Reshaping a nanobody interface against a Bacteroidota Aha1-like protein

The starting design was a 112-residue nanobody that sat across loops and helices of its target, an Activator of Hsp90 ATPase homologue 1/2-like C-terminal domain-containing protein from Bacteroidota. All structures and outcomes here were computed rather than measured, and real binding may differ.

Target sequence: MSEGKYVKQSYQFNASVADVWDALINPEKTRQYMFGCDPVTGWIPGEALDWVGAEDGITYVKGKLVQFDPPFIFSMTTYDPSAPIQDDYHVVGEYKLSHENGITTMEISQGDFSKVTNGDERFEEAKKSWKSAMEVFRKVVES

Starting design: EVQLVESGGGLVQAGGSLRLSCVASGITSGLLKMAWYRQPPGNERDWVATIFFQSTYYADSVKGRFTVSRDNAKNTLYLQMNSLEPEDTATYYCWDALYRIWGQGTLVTVSS

The two are predicted to dock like this:
Amino acid sequence: MSEGKYVKQSYQFNASVADVWDALINPEKTRQYMFGCDPVTGWIPGEALDWVGAEDGITYVKGKLVQFDPPFIFSMTTYDPSAPIQDDYHVVGEYKLSHENGITTMEISQGDFSKVTNGDERFEEAKKSWKSAMEVFRKVVES
Amino acid sequence: EVQLVESGGGLVQAGGSLRLSCVASGITSGLLKMAWYRQPPGNERDWVATIFFQSTYYADSVKGRFTVSRDNAKNTLYLQMNSLEPEDTATYYCWDALYRIWGQGTLVTVSS
Repeated sequence: MSEGKYVKQSYQFNASVADVWDALINPEKTRQYMFGCDPVTGWIPGEALDWVGAEDGITYVKGKLVQFDPPFIFSMTTYDPSAPIQDDYHVVGEYKLSHENGITTMEISQGDFSKVTNGDERFEEAKKSWKSAMEVFRKVVES
Repeated sequence: EVQLVESGGGLVQAGGSLRLSCVASGITSGLLKMAWYRQPPGNERDWVATIFFQSTYYADSVKGRFTVSRDNAKNTLYLQMNSLEPEDTATYYCWDALYRIWGQGTLVTVSS
């Protein structure tokens, strides 16, 4: 049971839950930390959620919105549509927000990388990419 | 401070090859999403190629002739340009999507 491979990271922000949530869903904010990408979706669980480059129009990541409980939970499947080998399973990314005494905590989970092609490499890369993106995210929300 | 510095531009005959380099400084994350753009004389800047994690993307006009790659140990992005045509003449820029910065560019001139 414990053999899955998940990135799990926790971040605290000196910001309201509303401000952190806005940065997760608002394209003007997502472009700043999510590699210039917009989330393209109707925000209805089960529907497509694509991440599209704002300047080049390329769909870099595809998936489905899994859970959308504003302002606390946002999760989606993600996969690279250009990969030469496509798995039947796609990793799930999840944000969970909580708030205490002016501090918003965001729990990030992404996996299961044990179920995808090149999972070990993708897991290590995801750890670095989350850390780096969240450093930029902090500047966006704590400005 | 994050900075990008391109190099490797110059004059080359049609049919020739050239490799551009873009050295990134101040980046500790690795080069996760970066792109090459080019600006022909008197024209707007055009997308050329992107590297995104494990994937590469190319404009139709350069597919099969250009290859984007990176060396994370050197914090350097490359553009290998083969079978150059006069229409490839432009100033070439690298761009980092996470830090949202441009280099200053390197001029490539392809003579017939």

Numbering is sequential along each chain, not by an antibody scheme. Binder L32 and K33 of CDR1 and A97 and L98 of CDR3 gathered around target F35. In CDR2, binder T50, F52 and Y57 lay against target Y60, while Q54 and S55 made hydrogen bonds to the target.

The first candidate carried T50V/A97Y. Binder T50 had rested on target Y60, and A97 on target F35. Predicted affinity improved greatly over the start, and this became the working design. Both new residues kept those partners, while framework Y37 gained a hydrogen bond to target E55 and framework W47 reached target D56. A less polar valine and a broader tyrosine probably suited the aromatic surface, though neither swap was tested alone.

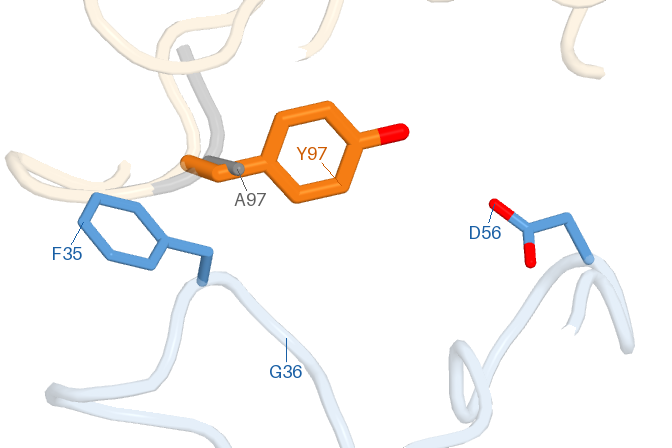
A97Y beside target F35, G36 and D56, with the old side chain gray, the new one orange and target residues blue. Only one of the repeated predictions is pictured each time, with dashes for its possible hydrogen bonds; the text follows the consensus of the predictions, so the two can differ.

In S29A/S55D, binder S29 had only grazed target K128 and S132, whereas S55 had hydrogen-bonded to target D80 and S82. The computed effect on binding was strongly unfavorable. No reliable pose emerged, so repulsion between the new aspartate and target D80 was only a plausible cause.

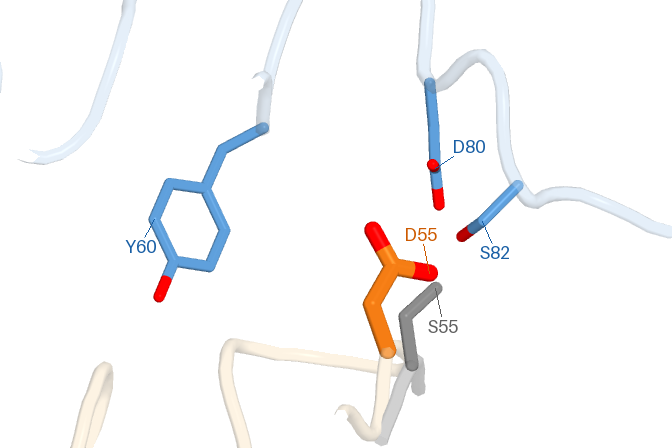
S55D laid onto the earlier design's pose, with target Y60, D80 and S82.

Y97R replaced the tyrosine lying against target F35. Introducing it sharply lowered predicted affinity. The arginine still touched F35 and formed a salt bridge with target D56, but the pose shifted. The charge pair apparently could not make up for the lost ring.

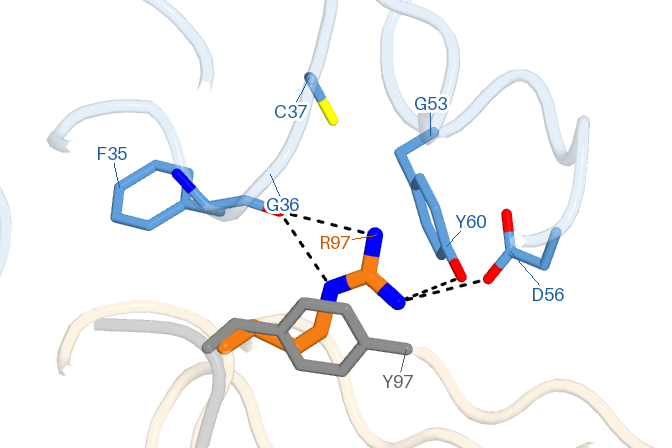
Y97R among target F35, G36, C37, G53, D56 and Y60.

F52L/Y57H changed two aromatic residues. Binder F52 had contacted target F35 and Y60, while Y57 had lain on target I58 and Y60 and hydrogen-bonded to S82. Modelled affinity fell far below that of the working design. The leucine no longer reached F35, and the histidine lacked the bond to S82, suggesting that the smaller side chains spanned these loops poorly.

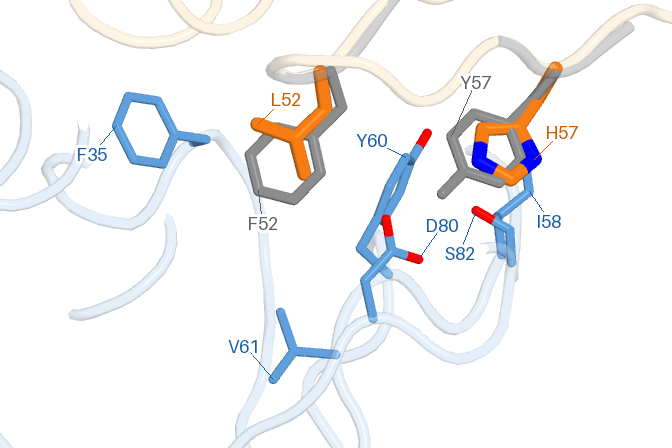
F52L/Y57H with target F35, I58, Y60, V61, D80 and S82.

Q54R altered a glutamine that had hydrogen-bonded to target E125. Its predicted effect on binding was favorable, and it joined the working design. The arginine formed salt bridges with target E121 and E125. These glutamates lay about one helical turn apart, an arrangement that probably suited a long, positively charged side chain.

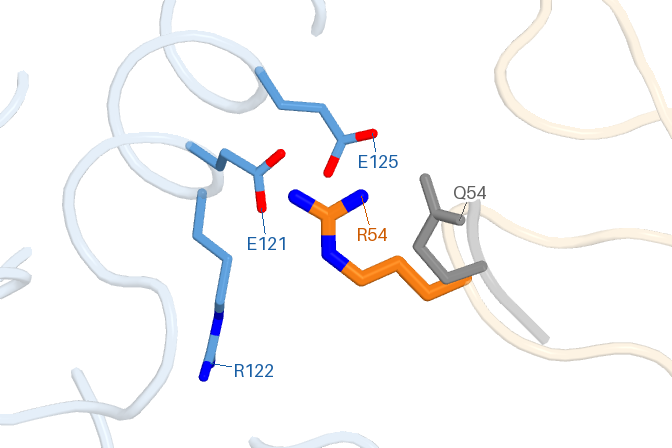
Q54R beside target E121, R122 and E125.

K33E reversed the charge of a lysine that had lain against target F35 and Y60 and hydrogen-bonded to the F35 backbone. The swap greatly reduced expected affinity. The binder could not be placed with confidence. Glutamate cannot ordinarily donate a hydrogen bond as lysine does, and it may also have been repelled by nearby target D56.

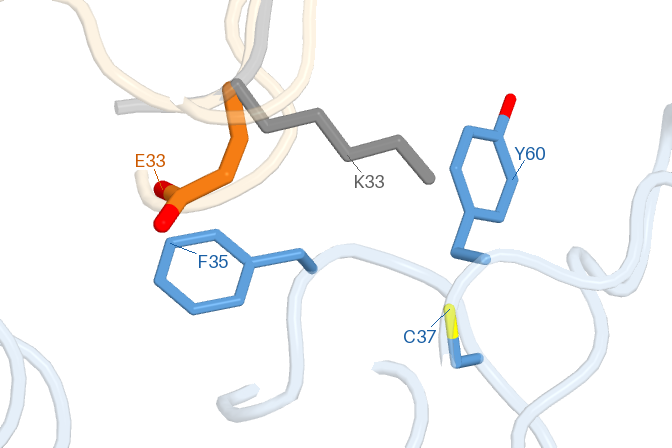
K33E laid onto the earlier design's pose, with target F35, C37 and Y60.

The next candidate was S55T/L98Y. Binder S55 had bonded to target D80, and L98 had nestled among target Y33, F35, S132 and V136. Predicted affinity declined steeply. The threonine preserved the bond, but the tyrosine lost target Y33 and F35 while gaining a hydrogen bond to E135. A poor fit for the ring seemed likely, although the threonine could also have contributed.

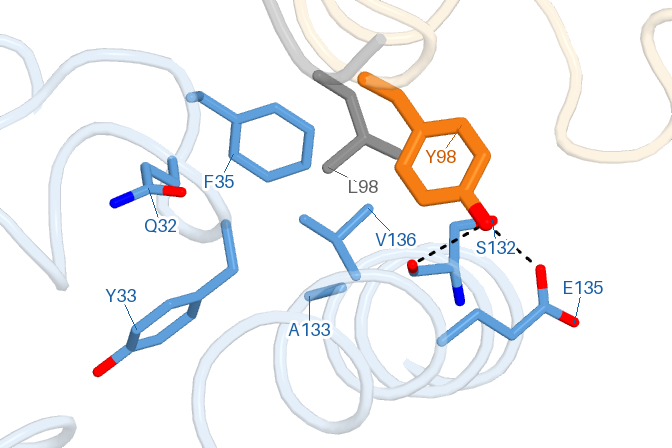
L98Y among target Q32, Y33, F35, S132, A133, E135 and V136.

K33R/Y97V changed two neighbors of target F35, the lysine bonded to its backbone and the tyrosine resting against it. The modelled effect on binding was very unfavorable. The arginine kept the lysine's contacts and added a salt bridge to target D56 and a hydrogen bond to Y60, while the valine still touched F35. These contacts did not explain the decline, though losing the ring at binder position 97 may have mattered.

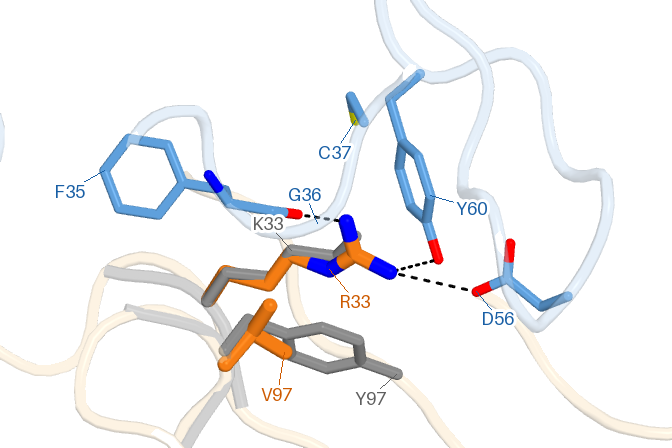
K33R/Y97V with target F35, G36, C37, D56 and Y60.

In F53H/Y57H, binder F53 had leaned on target E125 and S129, and Y57 had spanned target I58, Y60 and S82. Introducing the histidines lowered computed affinity substantially. Binder H53 only brushed target E125, and H57 lost both packing and hydrogen bonding with target S82. The smaller, more polar rings probably covered the surface less well.

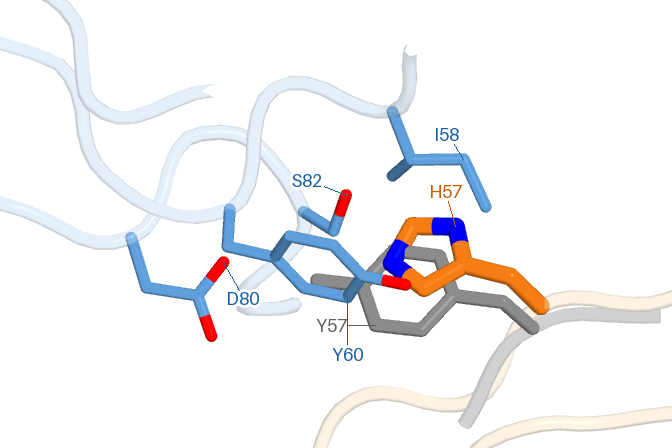
Y57H beside target I58, Y60, D80 and S82.

V50F enlarged the valine that sat on target Y60. Predicted affinity dropped far below that of the working design. Without a dependable pose the cause was uncertain, but a site that had accommodated threonine and valine may have lacked room for a ring.

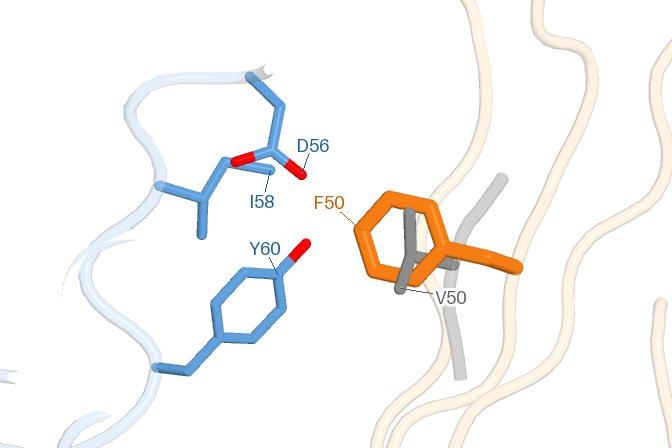
V50F near target D56, I58 and Y60.

S55Y/Y97F replaced the serine bonded to target D80 and removed the hydroxyl from the ring on target F35. The expected effect on binding was unfavorable. Binder Y55 lay against target D80 and A83 without the hydrogen bond, while F97 stayed on target F35. Losing that bond was a possible cause, inseparable here from the change at position 97.

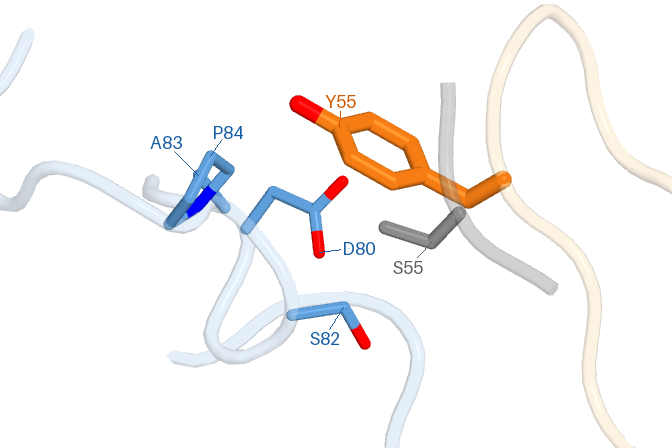
S55Y with target D80, S82, A83 and P84.

In F52M/Y97S, binder F52 had touched target Y60 and V61, and Y97 had touched target F35. Together the swaps greatly weakened predicted binding. The methionine retained only Y60, the serine remained against F35, and binder L98 lost target Y33. Giving up both rings probably left the interface less well filled.

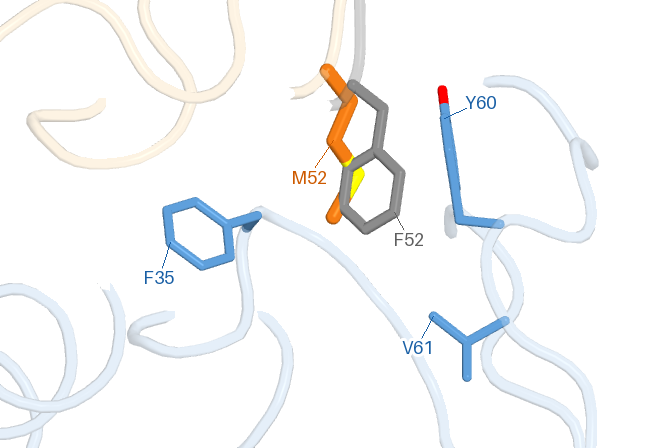
F52M beside target F35, Y60 and V61.

Y57M changed only the tyrosine that spanned target I58, Y60 and S82. Modelled affinity showed a large decline. The methionine kept I58 and Y60 but neither touched nor bonded to S82, and binder W47 lost target D56. Hydrophobic contact alone seemed insufficient at this position.

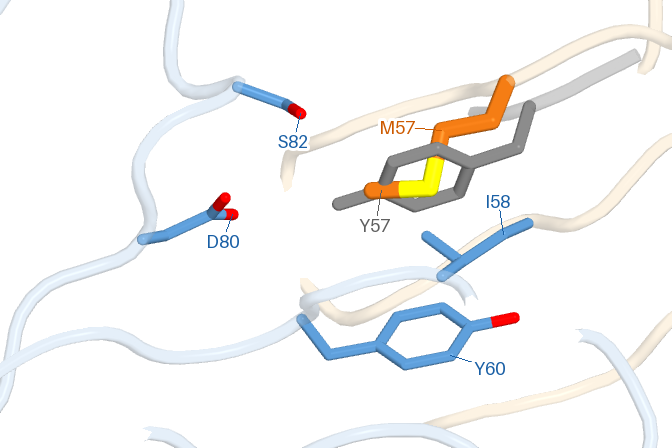
Y57M with target I58, Y60, D80 and S82.

L98F exchanged the leucine seated among target Y33, F35, S132 and V136. Its computed effect on binding was strongly unfavorable. Like tyrosine earlier, phenylalanine lost Y33 and F35, and binder L32 and F53 also parted from target S129. The site appeared to prefer leucine's branched shape to a larger, flat ring.

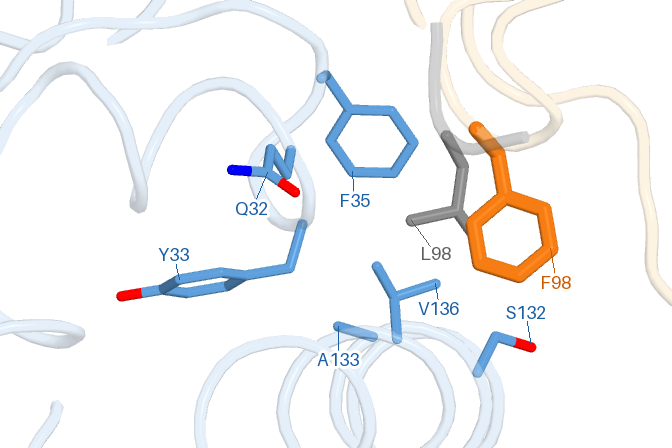
L98F among target Q32, Y33, F35, S132, A133 and V136.

G30D/L32Y altered CDR1, where G30 had made no lasting contact and L32 had touched target F35 and S129. Introducing the pair raised predicted affinity, and both swaps entered the working design. Binder Y32 kept the leucine's partners and added target K128, which D30 only grazed. Broader packing by the ring, perhaps helped by a negative charge near that lysine, could explain the gain.

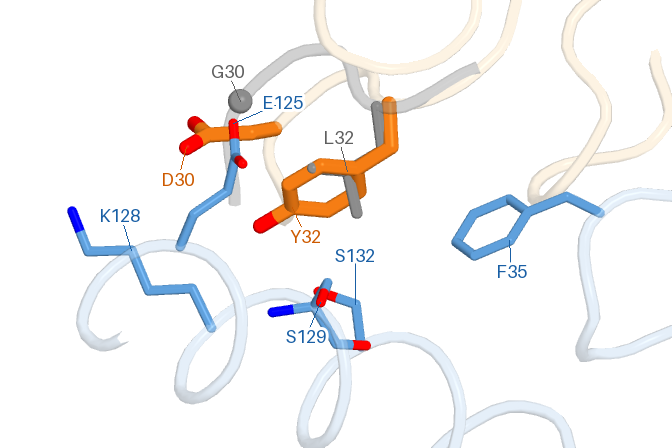
G30D/L32Y with target F35, E125, K128, S129 and S132.

In F52L/Y57K, binder F52 had contacted target F35, Y60 and V61, while Y57 had covered target I58, Y60 and S82. Expected affinity fell far short of the working design's. The leucine retained only Y60. The lysine kept I58 and the hydrogen bond to S82 but no longer packed against Y60 or S82, suggesting that the bond could not compensate for lost aromatic packing.

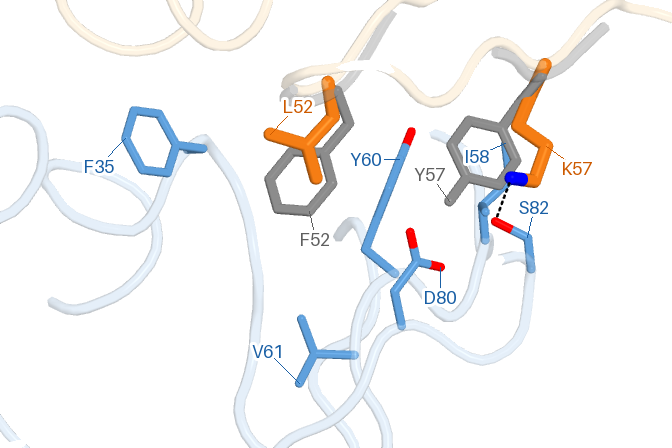
F52L/Y57K with target F35, I58, Y60, V61, D80 and S82.

The best design overall carried G30D/L32Y/T50V/Q54R/A97Y. Its interface was modelled with confidence, and it was predicted to bind far better than the start.

Final design: EVQLVESGGGLVQAGGSLRLSCVASGITSDLYKMAWYRQPPGNERDWVAVIFFRSTYYADSVKGRFTVSRDNAKNTLYLQMNSLEPEDTATYYCWDYLYRIWGQGTLVTVSS

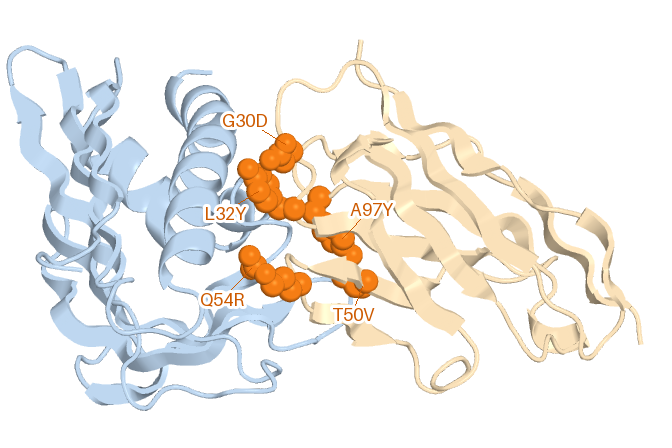
The whole final complex, with the target pale blue, the binder pale orange and side chains that differ from the start as orange spheres.

The predictions favored a binder that enclosed target F35 and Y60 with closely fitted side chains. On the binder, that meant aromatic residues at 32, 52 and 97, a compact valine at 50, a branched leucine at 98, and a tyrosine at 57 able both to pack and to hydrogen-bond to target S82. Binder F53 supplied packing against the helix bearing target E125 and S129. The favored polar residues were lysine at 33 for the target F35 backbone, serine at 55 for target D80 and S82, and arginine at 54 for target E121 and E125. Several of these preferences, including those at 32, 52, 53 and 55, rested only on paired swaps.

The predictions disfavored acidic residues at binder positions 33 and 55, rings at 50 and 98, and replacement of the aromatic residues at 52, 53, 57 and 97. An added salt bridge or hydrogen bond did not rescue candidates that gave up well-fitted packing.